A binder for this site has to cover hydrophobic side chains on a group of helices while also accommodating the arginines and glutamates among and around them. Burying nonpolar surface pays, but burying a charge without a partner is costly. The target is a death-on-curing protein from Ancylobacter, possibly a single domain of it, and the binder is a nanobody.

Target sequence: MSEPRWISADFVIELNRRLVEISGEPFLLRDEGLLESALAVPQNRWHYDQVQDLPLLGLGLAIAIGKNHPFGQGNKRTAWAAMLAFFAVNRLALLDEDAVAHADMFIAVVTGELPAENLLAAMTIREE

Starting nanobody: EVQLVESGGGLVQAGGSLRLSCVASGINSRVDFMAWYRQPPGNERDWVATILDSIIYYADSVKGRFTVSRDNAKNTLYLQMNSLEPEDTATYYCWDYLRQIWGQGTLVTVSS

Predicted complex (target, then binder):
Amino acid sequence: MSEPRWISADFVIELNRRLVEISGEPFLLRDEGLLESALAVPQNRWHYDQVQDLPLLGLGLAIAIGKNHPFGQGNKRTAWAAMLAFFAVNRLALLDEDAVAHADMFIAVVTGELPAENLLAAMTIREE
Amino acid sequence: EVQLVESGGGLVQAGGSLRLSCVASGINSRVDFMAWYRQPPGNERDWVATILDSIIYYADSVKGRFTVSRDNAKNTLYLQMNSLEPEDTATYYCWDYLRQIWGQGTLVTVSS
């Protein structure tokens, strides 16, 4: 089994910078350690828990960023974009494009109102 | 409001070439984190290529034949398609990772 390609901290920082620029919000990386910890979550699951399901690893990355809240603004949008980029660099695609429904479900997952499994089941992800 | 507009599609014979453009318009538009997808007639949308700032990834089916580039001064993403085959027939879309929006698509038809 080949190891997945992992998203770097520098890439996620740039994602957030550009997302908040679009919305007119200030850029702030509150705590780089919180970001690095979030990025380590899927890597540790792959290395130590034998989790090889890429959709599950990608969603876990998004949840960790959203919950750790490493930025001043745009954490959930950054988390989602980072997950989509993780899928892309690992040759996966999210095919169903109801972005509003997915965004709402993701917010509910981060706040604890929806189990992560329900969101994963709602996502149509195809290997390219 | 940001919009993505694809152009450059058309009818081409197998072995031919086309260059598609995706123009991002609106305030703060950029083409730094983008992808190309395609939807063959009657089929699901397929991933073609992704550009994440300076790194570009290609689907195996197009690697070596298609090239992604961009012109940041014009907020334009390009897809150069060479050695086209009939299976490349599809509506081609650009996708913006930051805004999570699709373009309207441009049709490419490759005849044998």

All structures and effects on binding here come from prediction, not from laboratory experiments. Numbering runs sequentially along each chain rather than by an antibody scheme. Each round makes one substitution in the working design, the best binder so far.

We begin with Arg30 to Gly, in the binder's CDR1 loop. The arginine forms a salt bridge with target Glu21 but also lies near the like-charged Arg18. For predicted binding, the substitution is inconsequential. Glycine makes no lasting contact, so an attraction and a repulsion vanish together and may roughly cancel. Arg30 stays.

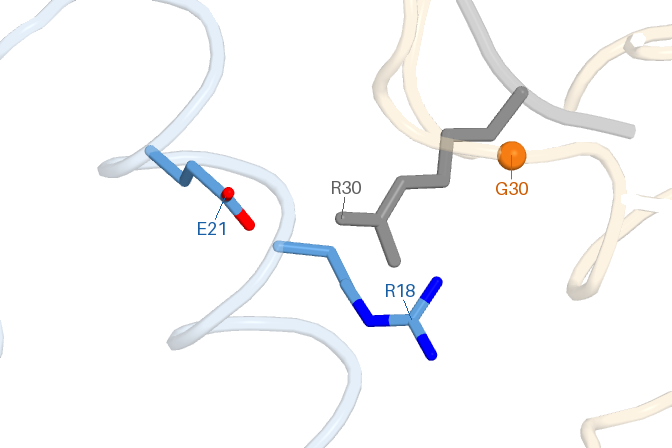
Arg30 to Gly near target Arg18 and Glu21, with the old side chain in gray, the new in orange and target residues in blue. Dashes in these pictures mark polar contacts in a single prediction; the text follows the consensus of the predictions, so the two can differ.

Asn28 to His changes a CDR1 residue that only grazes target Glu21 and Ile22. Modelled binding is flat against the working design. Histidine rests against Ile22, but this peripheral contact apparently adds little, and Asn28 is kept.

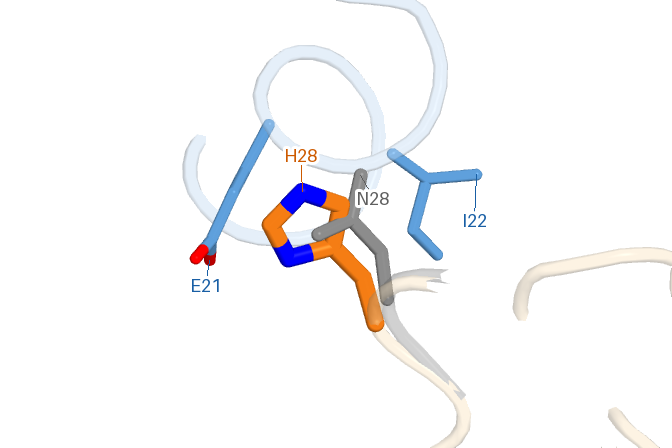
Asn28 to His, with target Glu21 and Ile22.

In CDR2, Thr50 to Gly removes a side chain that sits against target Ala88. The variant is predicted to underperform the working design. It has no reliable placement on the target, so new contacts cannot be read. Glycine probably leaves a gap over the alanine and may loosen the binder's backbone.

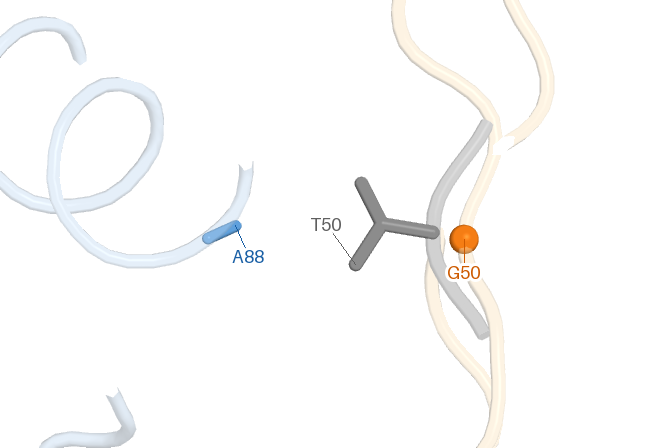
Thr50 to Gly, overlaid on the earlier design's pose, with target Ala88.

Phe33 to Tyr adds a hydroxyl to a CDR1 ring lying against target Phe11, Glu14 and Leu15. Predicted binding deteriorates, and the modelled complex becomes uncertain. The hydroxyl may lack room or a hydrogen-bond partner on this largely nonpolar patch.

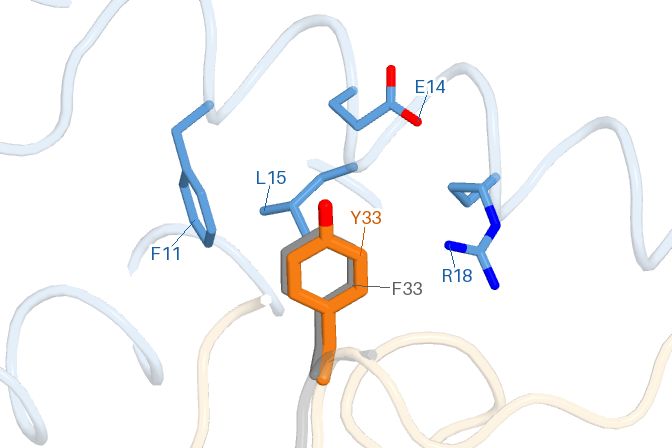
Phe33 to Tyr, with target Phe11, Glu14, Leu15 and Arg18.

Leu98 to Lys alters a CDR3 residue nestled among target Leu15, Arg18, Leu19 and Ile22. The computed effect on binding is harmful, and no trustworthy arrangement emerges. Lysine would bring a positive charge into a greasy groove beside an arginine, a likely mismatch.

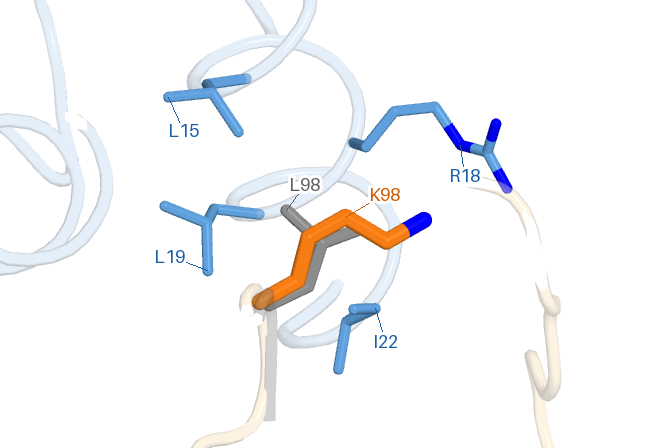
Leu98 to Lys, overlaid on the earlier design's pose, with target Leu15, Arg18, Leu19 and Ile22.

Next comes Leu52 to Tyr, where the CDR2 leucine contacts target Phe11 and Ala85. Predicted binding is down relative to the working design. The variant cannot be placed with confidence, perhaps because a large, rigid ring does not fit a space that suits leucine.

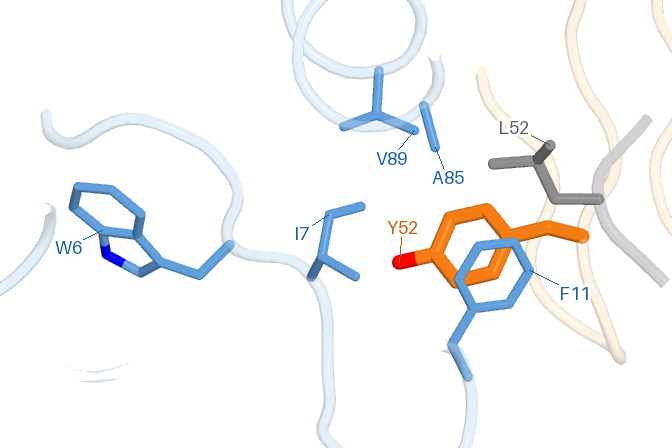
Leu52 to Tyr, with target Trp6, Ile7, Phe11, Ala85 and Val89.

Tyr58 to Asp replaces a CDR2 ring that just brushes target Arg91. The variant is predicted to outperform the working design by a wide margin. Asp58 hydrogen-bonds to Arg91 through its backbone, and binder Trp95 gains contact with target Glu97. A negative charge near Arg91 may help, although no salt bridge from Asp58 appears, and the distant new contact suggests that the binder settles differently. Asp58 is carried forward.

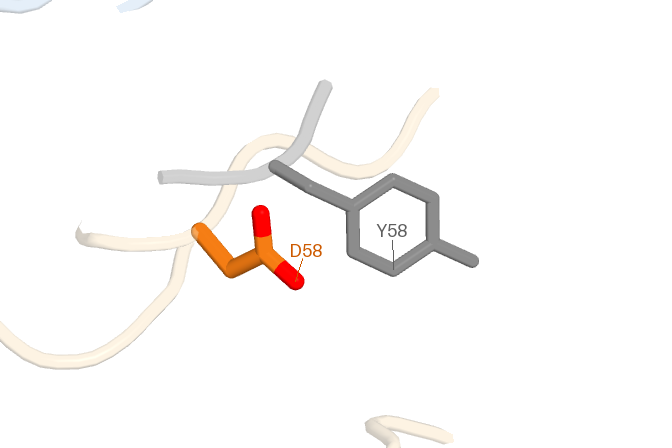
Ty​r58 to Asp, with no target residue close enough to be drawn.

Ile55 to Asn changes a CDR2 residue with no persistent target contact. Modelled binding improves. Asparagine makes no such contact either, so the interface does not explain the gain; a polar residue may simply suit this loop better. Asn55 joins the working design.

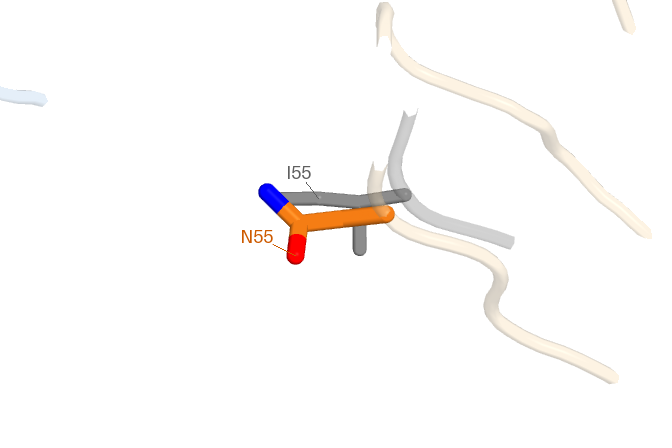
Ile55 to Asn, with no target residue near enough to show.

In CDR3, Gln100 to Arg replaces a side chain that now only skims target Arg77, Trp80, Ala81, Glu97 and Ala99. For predicted binding, the substitution is beneficial. Arginine lies against Trp80 and Ala99, and the backbone of binder Asp60 gains a hydrogen bond to target Glu128. Arginine's long chain and flat, charged tip suit a tryptophan ring, which may account for the gain. Arg100 is adopted.

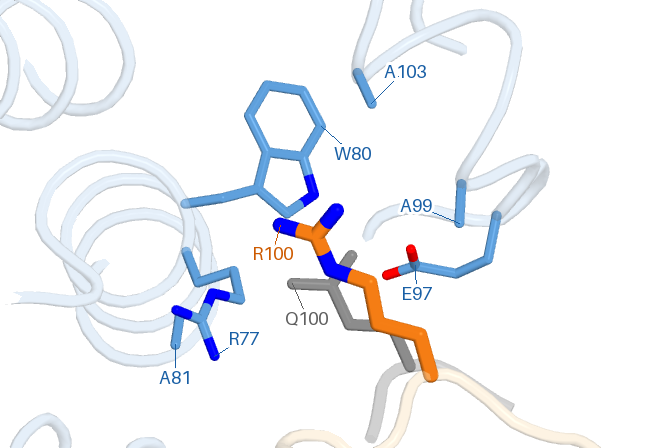
Gln100 to Arg, with target Arg77, Trp80, Ala81, Glu97, Ala99 and Ala103.

Arg99 to Leu changes the neighboring binder residue, which leans on target Ile22 and sits near the positive charge of Arg18. Computed binding is sharply down against the working design. Leucine still meets Ile22, but binder Tyr37 loses contact with target Leu95, and the bond from binder Asp60 to target Glu128 disappears. Any relief from repulsion seems outweighed by changes elsewhere.

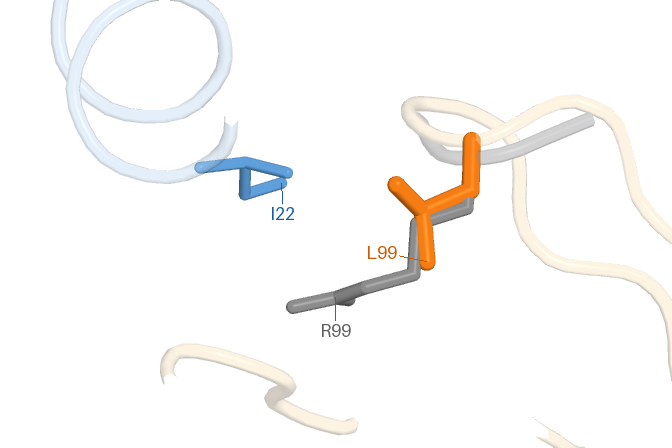
Arg99 to Leu, with target Ile22.

Leu98 to Val shortens the binder side chain now touching target Arg18, Leu19 and Ile22. The variant is predicted to fall far short of the working design. Valine keeps those partners, and binder Glu44 gains contact with target Leu95 and a salt bridge to Arg126. However, binder Tyr37 loses its hold on target Leu94 and Leu95, and the bond from Asp60 to Glu128 goes too. The binder may shift to bring the shorter side chain into the groove.

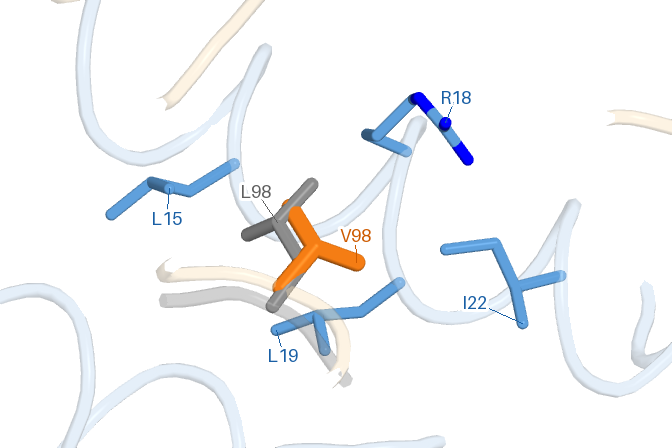
Leu98 to Val, with target Leu15, Arg18, Leu19 and Ile22.

Arg99 to Ser puts a small polar group where the binder's arginine meets target Ile22, near Arg18. Predicted binding deteriorates. Serine has no stable target contact, although binder Trp95 picks up target Leu84. Losing Ile22 cannot be the whole explanation, since leucine keeps that contact and suffers a larger drop.

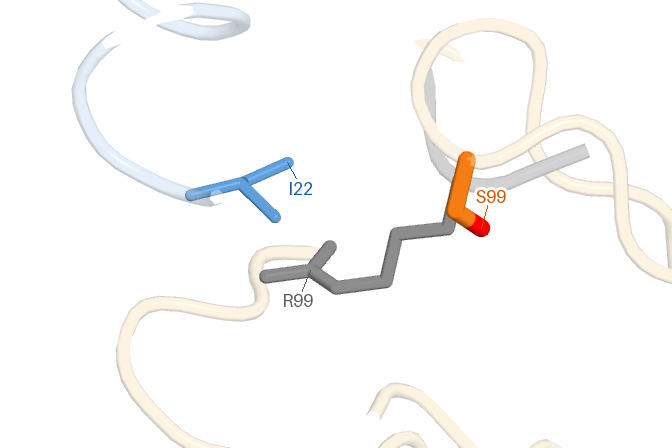
Arg99 to Ser, with target Ile22.

Arg99 to Met offers a long, flexible, uncharged side chain in place of the same arginine beside target Ile22. The modelled effect on binding is very harmful. Methionine preserves the Ile22 contact, so the contacts leave this loss unexplained. Taken together, these replacements suggest that arginine's polar, charged end matters, perhaps for the shape or solvation of the loop.

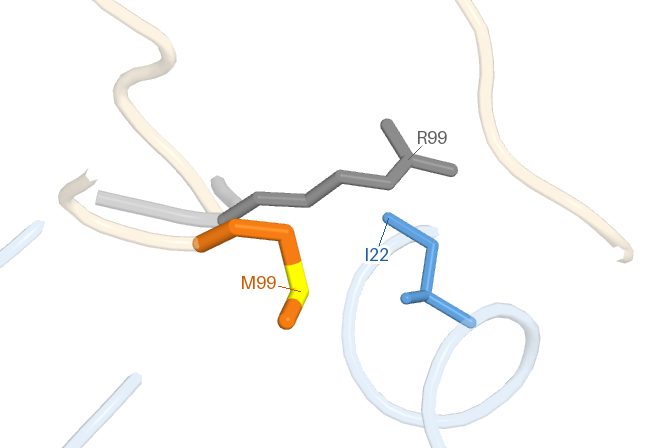
Arg99 to Met, with target Ile22.

Arg100 to Phe exchanges the binder side chain on target Trp80 and Ala99 for an aromatic ring. Predicted binding is down from the working design. Phenylalanine touches Leu19, Arg77, Trp80 and Ala81 but gives up Ala99. Wider contact need not be better contact: arginine's reach or charge probably suits this spot more.

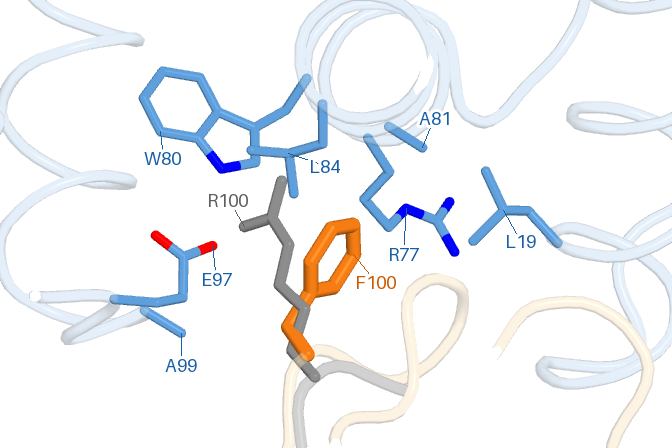
Arg100 to Phe, with target Leu19, Arg77, Trp80, Ala81, Leu84, Glu97 and Ala99.

Leu52 to Val shortens the binder's contact with target Phe11 and Ala85. The variant is predicted to underperform the working design badly. Valine keeps Phe11 but trades Ala85 for Val89, and binder Asn28 gains hydrogen bonds to target Arg18. Meanwhile, binder Tyr37 leaves target Leu94 and Leu95, and binder Asp46 loses its salt bridge to target Arg126. With tyrosine also disfavored, leucine's particular size and shape seem to seat the binder.

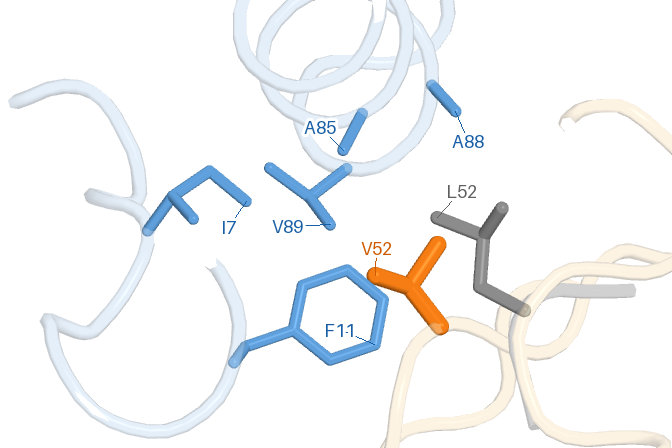
Leu52 to Val, with target Ile7, Phe11, Ala85, Ala88 and Val89.

Leu98 to Gln places an amide where the binder's leucine meets target Arg18, Leu19 and Ile22. Computed binding deteriorates steeply, and the model finds no dependable way to dock the variant. Glutamine is close to leucine in size, so its polarity is the likely problem.

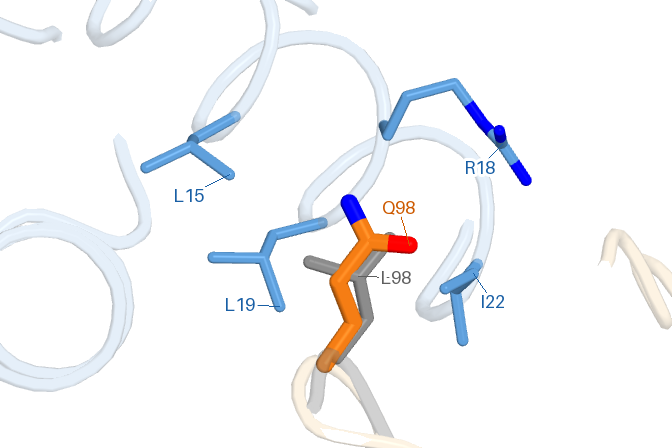
Leu98 to Gln, overlaid on the earlier design's pose, with target Leu15, Arg18, Leu19 and Ile22.

Leu98 to Trp introduces a much larger hydrophobic group against the same target residues. For predicted binding, the substitution is severely harmful, and the binder's position is again uncertain. Tryptophan is probably too bulky. Alongside lysine, valine and glutamine, it suggests that this groove selects for both nonpolar character and fit.

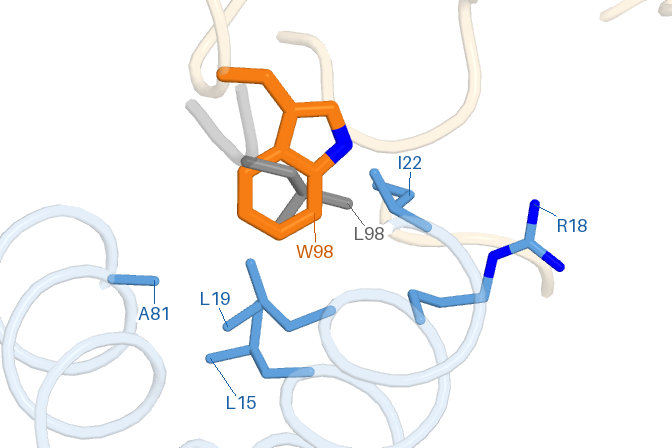
Leu98 to Trp, with target Leu15, Arg18, Leu19, Ile22 and Ala81.

The best design overall carries Tyr58 to Asp, Ile55 to Asn and Gln100 to Arg. It is predicted to bind far better than the starting nanobody, with a confidently modelled interface.

Final nanobody: EVQLVESGGGLVQAGGSLRLSCVASGINSRVDFMAWYRQPPGNERDWVATILDSNIYDADSVKGRFTVSRDNAKNTLYLQMNSLEPEDTATYYCWDYLRRIWGQGTLVTVSS

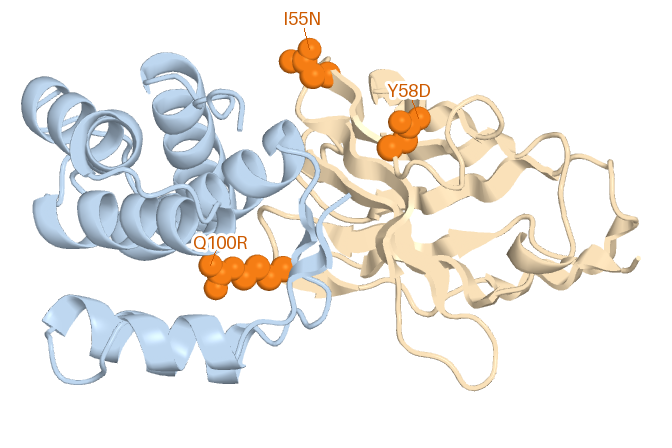
The final complex, with the target in pale blue, the binder in pale orange and side chains that differ from the start as orange spheres.

The predictions favor a closely fitted, largely nonpolar core: binder Phe33 against target Phe11 and Leu15, Leu52 against Phe11 and Ala85, Thr50 over Ala88, and Leu98 against Arg18, Leu19 and Ile22. They disfavor a hydroxyl at binder position 33, glycine at 50, larger or smaller side chains at 52 and 98, and polar groups at 98.

Around that core, they favor polar and charged binder residues: Asp58 near target Arg91, Asn55 out of direct contact, Arg99 beside Ile22 and Arg100 on Trp80 and Ala99. Hydrophobic replacements for either arginine are best avoided, as is serine at 99, while positions 28 and 30 tolerate the changes tried. The modelled interface also includes binder Tyr37 on target Leu94 and Leu95, and salt bridges from binder Asp32, Asp46 and Asp60 to target Arg18, Arg126 and Arg91, respectively. These residues are not varied directly, but several large predicted losses coincide with disruption of Tyr37's contacts, so the predictions favor keeping the framework seated along with the loops.